Engineer: The target is cytochrome c oxidase assembly factor 6 from Debaryomycetaceae: MGLFSGLTEVTVAPDKAQRVKCWDKRDRFFQCLDEHYIDNSLDKKELAKVNDKCGEIKKEFEEDCAASWVKYFQEKRFNDLVRQRYIAKLESEGAQPLPFKIEGVKK

The starting nanobody, numbered sequentially rather than by an antibody scheme, is: QVQLVESGGGLVQSGDSLRLSCTASGRTFGIDIMGWYRQAPGKRRELVADISISGSTSYADSVKGRFTISRDNTKDTVYLQMNSLKPEDTAVYYCNADDFDEELDYWGKGTQVTVSS

Here is the predicted structure of the unmutated complex.
């Protein structure tokens, strides 16, 4: 029985191609969240809006990424948004222009 | 630049338990996900379980309820508690770590787990 039998239940280890596919769906899902002004996609108060506005791409993201990755990427996105807003607040209060920061949460 | 060292494999009877450990060393700052994959003879390497630095987990359906993954971030160590082992769990188990910002993944040499009837 070949790979195209239509009955694949095997979880495939992430390789380079699968990671690219997962990251592409993540980026599309995050773009949808941005377009609908959804900051915390894991917040219970936002779930109805996420599913209503971004449910199709969310499903694709969840299918192409491991569950831990799906959750962790969303946590990281929200934490990065909070960080960016805090820095922007400091800048509006006379702080120096923001350095370019790419660091994520590591703990 | 990151080395992963597995331990805890061996030969056990059906129904027994084993605990695998994997410790990361080197430049471990930035590792987002650690986990376990397994490969049986003639099969593709498959995810068993992984865990993010924040504690979120994935499990293969075939191991849910029997295996538990945990992580000690202060020791850069991931553990796989394997209960109610079956002959179907026989495989080489590989530790894996992912650094998303660098787009790098790391693999251990693997540890053999053999479950006899």
């Amino acid at each position: 029985m070949g790979l195209f039998s239509g009955l694949t239940e095997v979880t495939v280890a992430p390789d380079k191609a699968q990671r690219v596919k997962c990251w592409d769906k993540r980026d599309r899902f995050f773009q949808c969240l941005d377009e609908h002004y959804i900051d915390n996609s894991l917040d219970k108060k936002e779930l109805a809006k996420v599913n209503d506005k971004c449910g199709e791409i969310k499903k694709e993201f969840e299918e192409d990424c491991a569950a831990s990755w799906v959750k962790y990427f969303q946590e990281k996105r929200f934490n990065d948004l909070v960080r960016q807003r805090y820095i922007a607040k400091l800048e509006s209060e006379g702080a120096q222009p923001l350095p370019f920061k790419i660091e994520g949460v590591k703990k | 630049q990151v080395q992963l060292v597995e331990s805890g494999g061996g030969l056990v009877q059906s129904g027994d338990s084993l605990r695998l450990s994997c410790t990361a060393s080197g430049r471990t700052f930035g590792i987002d996900i650690m986990g376990w994959y397994r490969q049986a003879p003639g099969k593709r390497r498959e995810l068993v379980a992984d865990i993010s630095i924040s504690g979120s987990t994935s499990y293969a359906d075939s191991v849910k309820g029997r295996f538990t993954i945990s992580r000690d971030n202060t020791k850069d160590t991931v553990y796989l508690q394997m209960n109610s082992l079956k002959p179907e769990d026989t495989a080489v188990y590989y530790c894996n770590a992912d650094d998303f910002d660098e787009e790098l993944d790391y693999w251990g040499k693997g540890t053999q787990v053999t479950v006899s009837s």

Analyst: All structures and binding outcomes here are computed predictions, not experimental measurements.

Engineer: The first step is S54V in CDR2, where Ser54 rests against target Tyr72 and hydrogen-bonds to target Glu75. Is it a gain-of-affinity mutation?

Analyst: No, predicted affinity falls, and the variant has no reliable pose. Valine lacks a hydroxyl, so it may lose the hydrogen bond while placing a nonpolar group beside a charge.

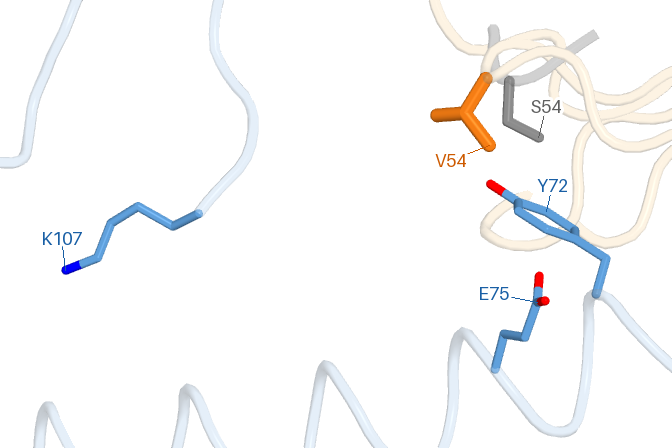
S54V is shown near target Tyr72 and Glu75, with the old side chain gray, the new one orange and target residues blue. These views use one predicted model apiece and draw its polar contacts as dashes; the description keeps to bonds found in a majority of the models.

Engineer: S54D+S58K changes that serine along with binder Ser58, which hydrogen-bonds to target Ser68 and the Ala67 and Ser68 backbone. Is the target held more firmly than by the starting design?

Analyst: No, far less firmly in the prediction, with no dependable pose. Aspartate could repel target Glu75, and lysine may be too long for serine's close hydrogen bonds. The starting design remains the incumbent.

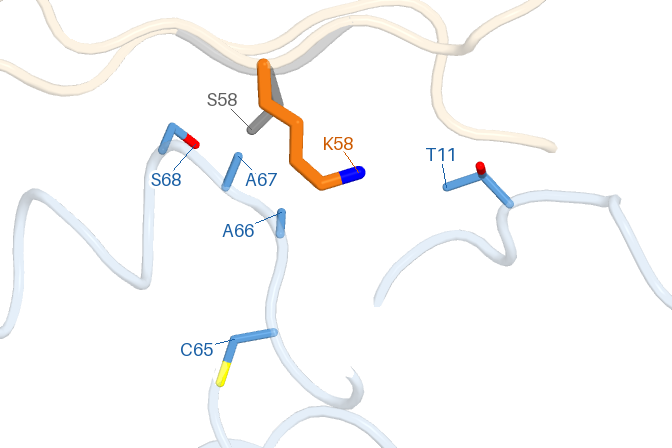
S58K is laid onto the earlier pose beside target Ala67 and Ser68.

Engineer: Binder Ile33 in CDR1 touches target Trp69, and binder Ser52 touches target Tyr72. True or false: I33F+S52N binds less tightly than the incumbent.

Analyst: False; it is predicted to bind more tightly, and both mutations carry forward. Phe33 spans target Ser68, Trp69 and Tyr72, while Asn52 stays against Tyr72. The pose shifts: binder Ser54, Ser56 and Ser58 lose contacts, and framework Arg44 and Arg45 meet target Val12 and Ala13. A broad ring plausibly suits this aromatic patch, though neither mutation can be credited alone.

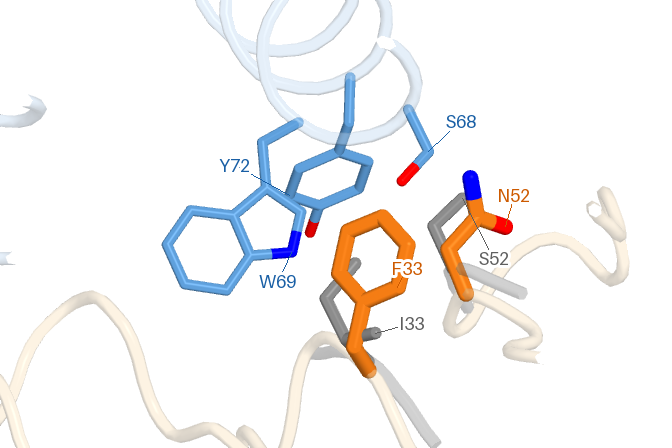
I33F+S52N is shown with target Ser68, Trp69 and Tyr72.

Engineer: In CDR3, Asp98 forms a salt bridge with target Arg19, and Asp105 lies against the same arginine. How does binding shift, if at all, with F33E+D98W+D105F, which also replaces the new ring?

Analyst: Predicted binding shifts sharply downward, leaving no trustworthy pose. Removing both acids near a positive charge could be costly, as could pressing glutamate against the target's aromatic patch.

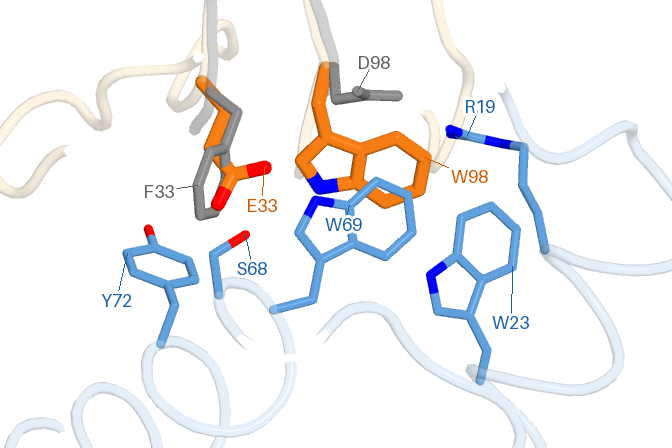
F33E+D98W is laid onto the earlier pose near target Arg19, Trp69 and Tyr72.

Engineer: Binder Gly30 grazes target Glu103, while binder Phe100 nestles against target Trp69, Tyr72 and Phe73. Would G30Y+F100A bind any differently from the incumbent?

Analyst: Yes, far more weakly by prediction, and its placement is uncertain. Alanine probably leaves a gap in that cluster of rings, although tyrosine replacing a flexible glycine could also disturb CDR1.

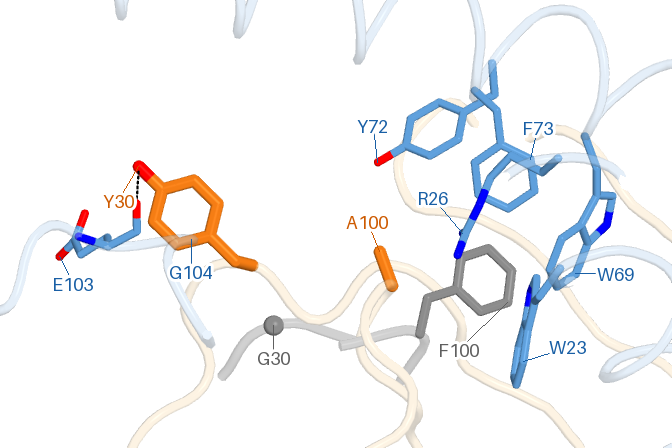
G30Y+F100A is shown with target Trp69, Tyr72, Phe73 and Glu103.

Engineer: Binder Phe29 leans on target Glu103, and binder Asp32 both touches and hydrogen-bonds to target Tyr72. Does F29G+D32F leave binding intact?

Analyst: No, it severely impairs modelled binding, and no clear pose emerges. Phenylalanine cannot supply the aspartate's hydrogen bond, and glycine at position 29 may loosen the loop.

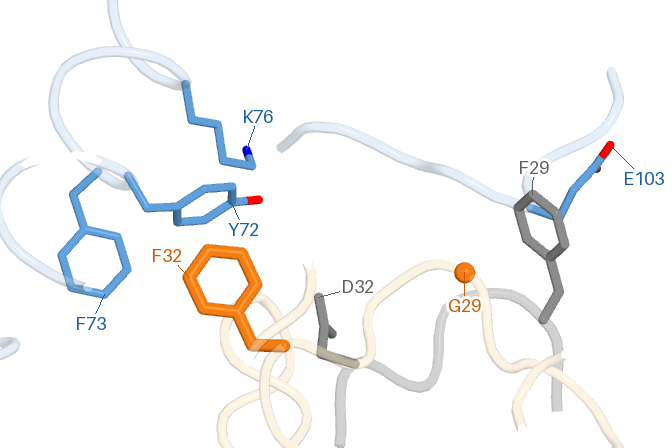
F29G+D32F is shown near target Tyr72, Lys76 and Glu103.

Engineer: D32N+F33I neutralizes that hydrogen-bonding aspartate and restores isoleucine where the binder's ring covers target Ser68, Trp69 and Tyr72. Does this pair gain affinity?

Analyst: No, computed affinity drops steeply, with no reliable geometry to inspect. That fits a preference for phenylalanine at position 33, but asparagine may also be a poorer hydrogen-bond acceptor for target Tyr72.

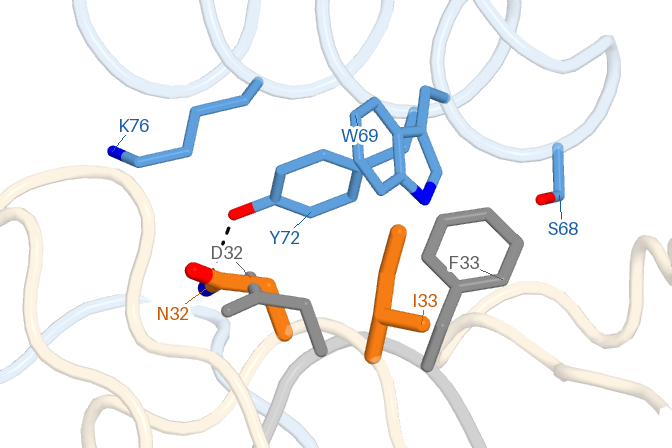
D32N+F33I is shown with target Ser68, Trp69 and Tyr72.

Engineer: Binder Ser56 now has no stable contact, while Asp98 pairs with target Arg19. Does S56L+D98L hold the target more firmly than the incumbent does?

Analyst: No, it is expected to hold much less firmly, and the pose is unresolved. Leucine offers target Arg19 no polar partner, which may matter, though a cost at position 56 cannot be excluded.

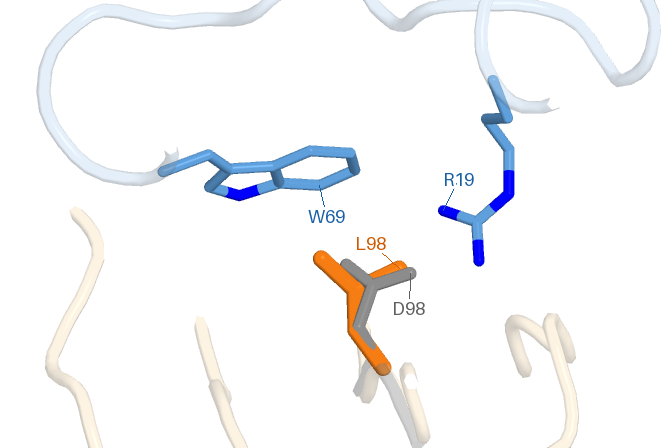
D98L is laid onto the earlier pose beside target Arg19 and Trp69.

Engineer: D98N alone keeps the shape of that salt-bridging aspartate but removes its charge. True or false: it binds less tightly than the incumbent.

Analyst: True, far less tightly in the prediction. Asn98 touches target Trp69, the salt bridge is gone, and the pose moves. Binder Phe100 trades target Trp69 and Tyr72 for Arg26 and Lys76, framework Leu47 leaves target Thr11, and binder Asp101 approaches the like-charged target Asp80. In this background, the salt bridge seems to keep CDR3 in position.

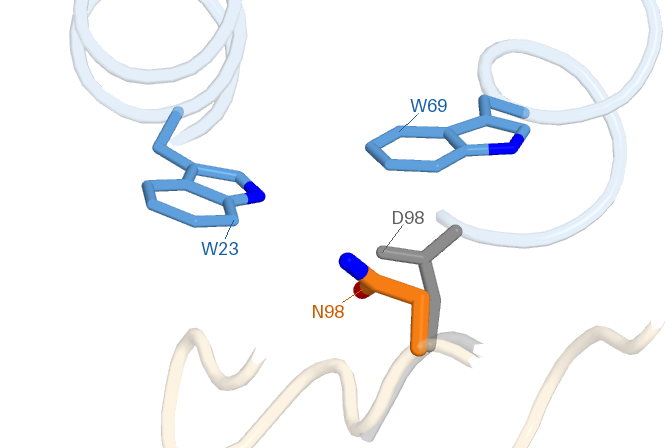
D98N is shown near target Trp23 and Trp69, with the old binder laid onto the new pose.

Engineer: The binder's own Glu103, in CDR3, rests on target Trp23. Which way, if any, does binding shift with E103F?

Analyst: Predicted binding shifts upward, and E103F joins the incumbent. Phe103 lies along target Lys16, Arg19, Val20 and Trp23, and binder Phe100 now reaches Trp23 too. This single mutation earns the credit, probably because the valine, the tryptophan and the hydrocarbon stems of the basic residues form a helical face better suited to a ring than a carboxylate.

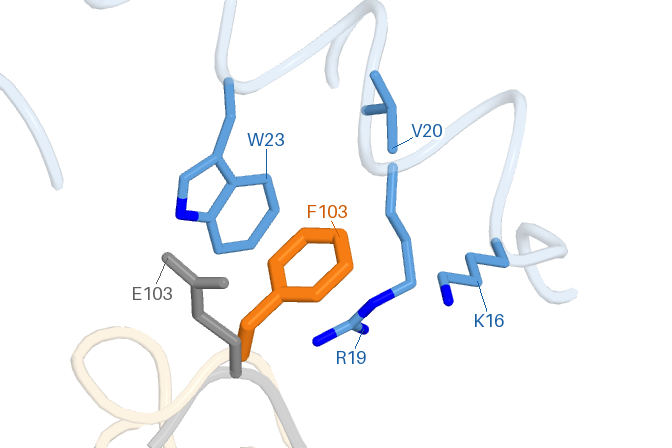
E103F is shown with target Lys16, Arg19, Val20 and Trp23.

Engineer: F33L+F100L+F103W replaces the binder phenylalanines covering that helical face and the patch around target Trp69 and Tyr72. Would it bind any differently?

Analyst: Yes, modelled binding is much weaker, without a credible pose. All three positions stay hydrophobic, so shape probably matters: leucine lacks a flat face, and tryptophan may be too large. Their separate effects are unknown.

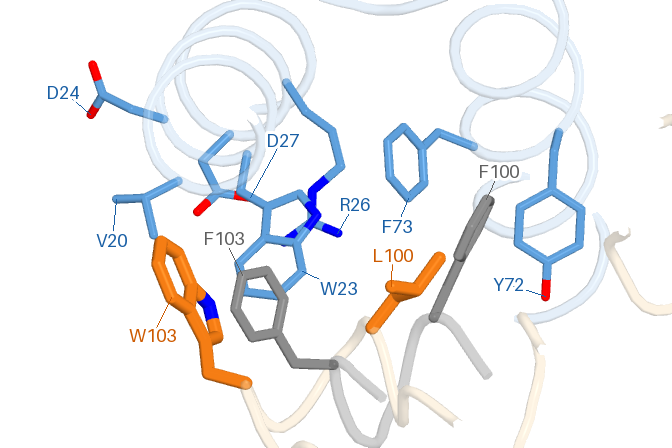
F100L+F103W is shown near target Val20, Trp23, Tyr72 and Phe73.

Engineer: With Phe103 in place, binder Asp98 bridges to target Arg19 and touches target Trp69, while binder Ser56 still lacks a steady partner. Does S56T+D98N leave binding intact?

Analyst: Yes, predicted binding is essentially untouched, so the incumbent stays. Thr56 makes no lasting contact, Asn98 remains against target Trp69, and binder Asp105 takes over the salt bridge to Arg19. Phe103 may steady the loop enough to allow this handover, which would explain why D98N costs so much without it, though Thr56 also differs between those steps.

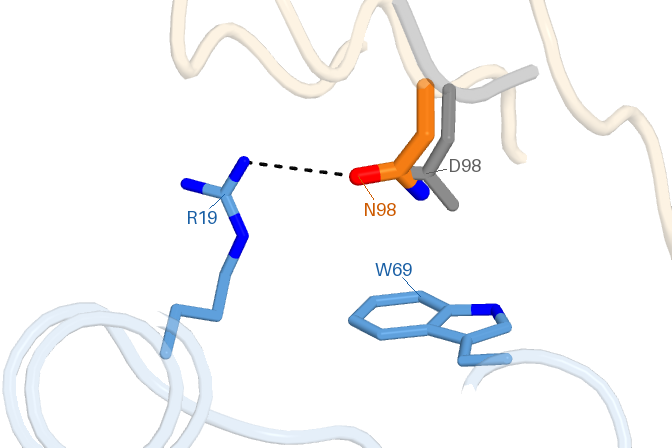
D98N is shown with target Arg19 and Trp69.

Engineer: Binder Gly30 has no consistent contact now, and binder Ser58 only brushes target Ser68. Is G30I+S58L a gain-of-affinity change?

Analyst: No, it greatly reduces predicted affinity, and no firm pose is found. The old contacts don't explain this. The loop may need glycine's flexibility, or the larger side chains may lack room.

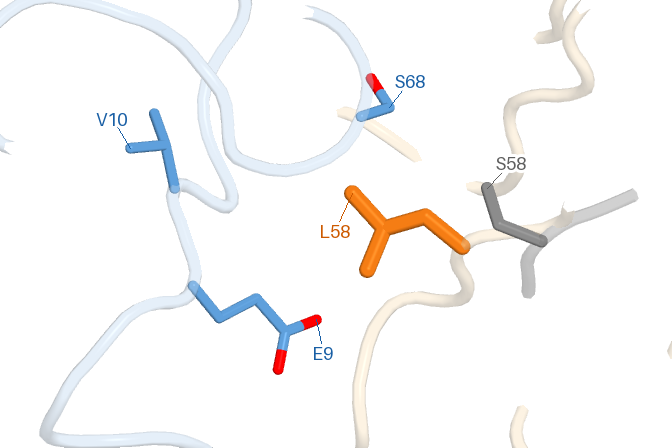
S58L is shown near target Glu9, Val10 and Ser68.

Engineer: Binder Ile53 touches target Tyr72, and binder Phe100 sits among target Trp23, Trp69, Tyr72 and Phe73. Does I53L+F100M leave the target more firmly bound?

Analyst: No, far less firmly, as computed. Leu53 loses Tyr72 and only skims target Val105. Met100 keeps the same aromatic neighbors and adds a backbone hydrogen bond to target Trp23. Methionine may touch those rings without fitting them as well, or the loss at position 53 may be responsible.

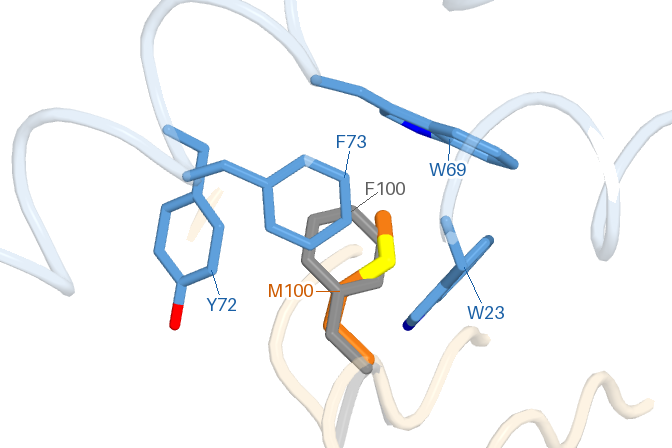
F100M is shown with target Trp23, Trp69, Tyr72 and Phe73.

Engineer: Binder Phe29 lies against target Glu103 and Gly104, and binder Asp105 against target Arg19. True or false: F29Y+D105K binds less tightly than the incumbent.

Analyst: True, it is predicted to bind much less tightly, with no settled pose. Repulsion between lysine and target Arg19 is a likely cause, although tyrosine's added hydroxyl may contribute.

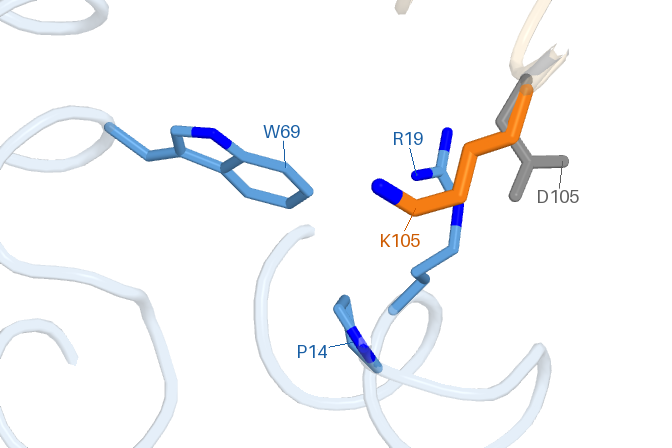
D105K is laid onto the earlier pose near target Pro14, Arg19 and Trp69.

Engineer: S56T+D98N+D101E changes binder Asp98, which contacts target Arg19 and Trp69, plus binder Ser56 and Asp101, which have no stable partners. How does binding shift, if at all?

Analyst: It shifts upward in the prediction, making this the incumbent. Thr56 just grazes target Lys71, Asn98 rests on target Trp69, and binder Asp105 again bridges to Arg19. Since S56T+D98N alone is about neutral, D101E appears to make the difference in this background. Glu101 has no steady target contact, however, so the contacts leave the gain unexplained.

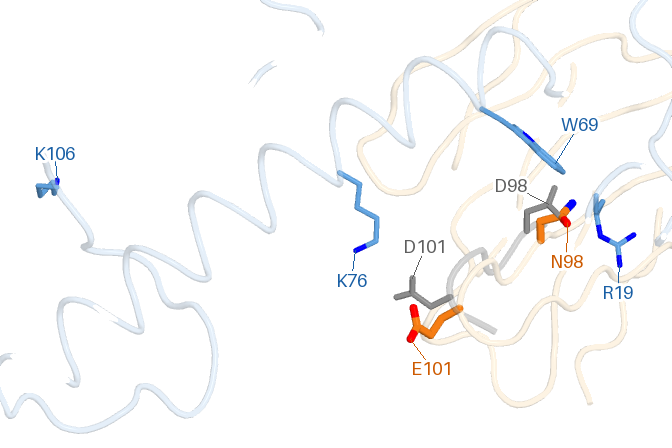
D98N+D101E is shown with target Arg19, Trp69, Lys76 and Lys106.

Engineer: Which design is best overall?

Analyst: The one carrying I33F+S52N+S56T+D98N+D101E+E103F, which has a confidently modelled interface and far better predicted binding than the start: QVQLVESGGGLVQSGDSLRLSCTASGRTFGIDFMGWYRQAPGKRRELVADINISGTTSYADSVKGRFTISRDNTKDTVYLQMNSLKPEDTAVYYCNANDFEEFLDYWGKGTQVTVSS

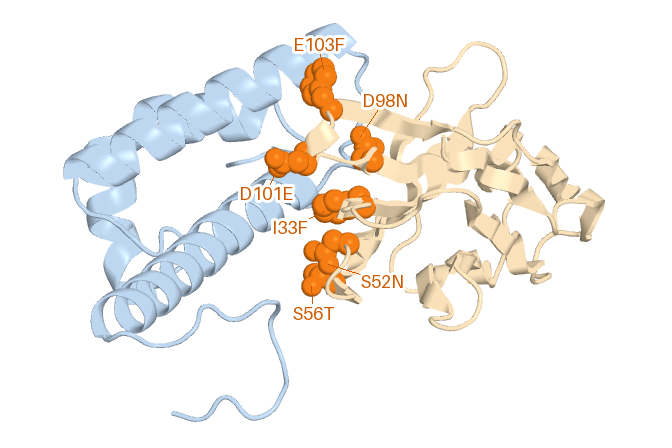
The final complex shows the target in pale blue and the binder in pale orange, with side chains that differ from the start as orange spheres.

Engineer: What does this target want from a binder?

Analyst: The predictions favor phenylalanines against its helices: binder Phe33 over target Ser68, Trp69 and Tyr72, Phe100 within the target's aromatic cluster, and Phe103 along the face from target Lys16 to Trp23. Only Phe103 has its benefit isolated. Around them, binder Asp32 and Asp50 hydrogen-bond to target Tyr72 and Ser68 respectively, and binder Asn52 and Ile53 also touch Tyr72. The framework holds the target loop from Val10 to Ala13, partly through backbone hydrogen bonds from Arg45 and Leu47.

They also favor an acidic partner for target Arg19, at binder position 98 or 105, with Asn98 tolerated where Asp105 takes over. They disfavor variants that leave that arginine unpaired, put lysine beside it, replace the phenylalanines, or put larger nonpolar groups at binder positions 30, 54, 56 or 58, though most of those warnings rest on combined mutations.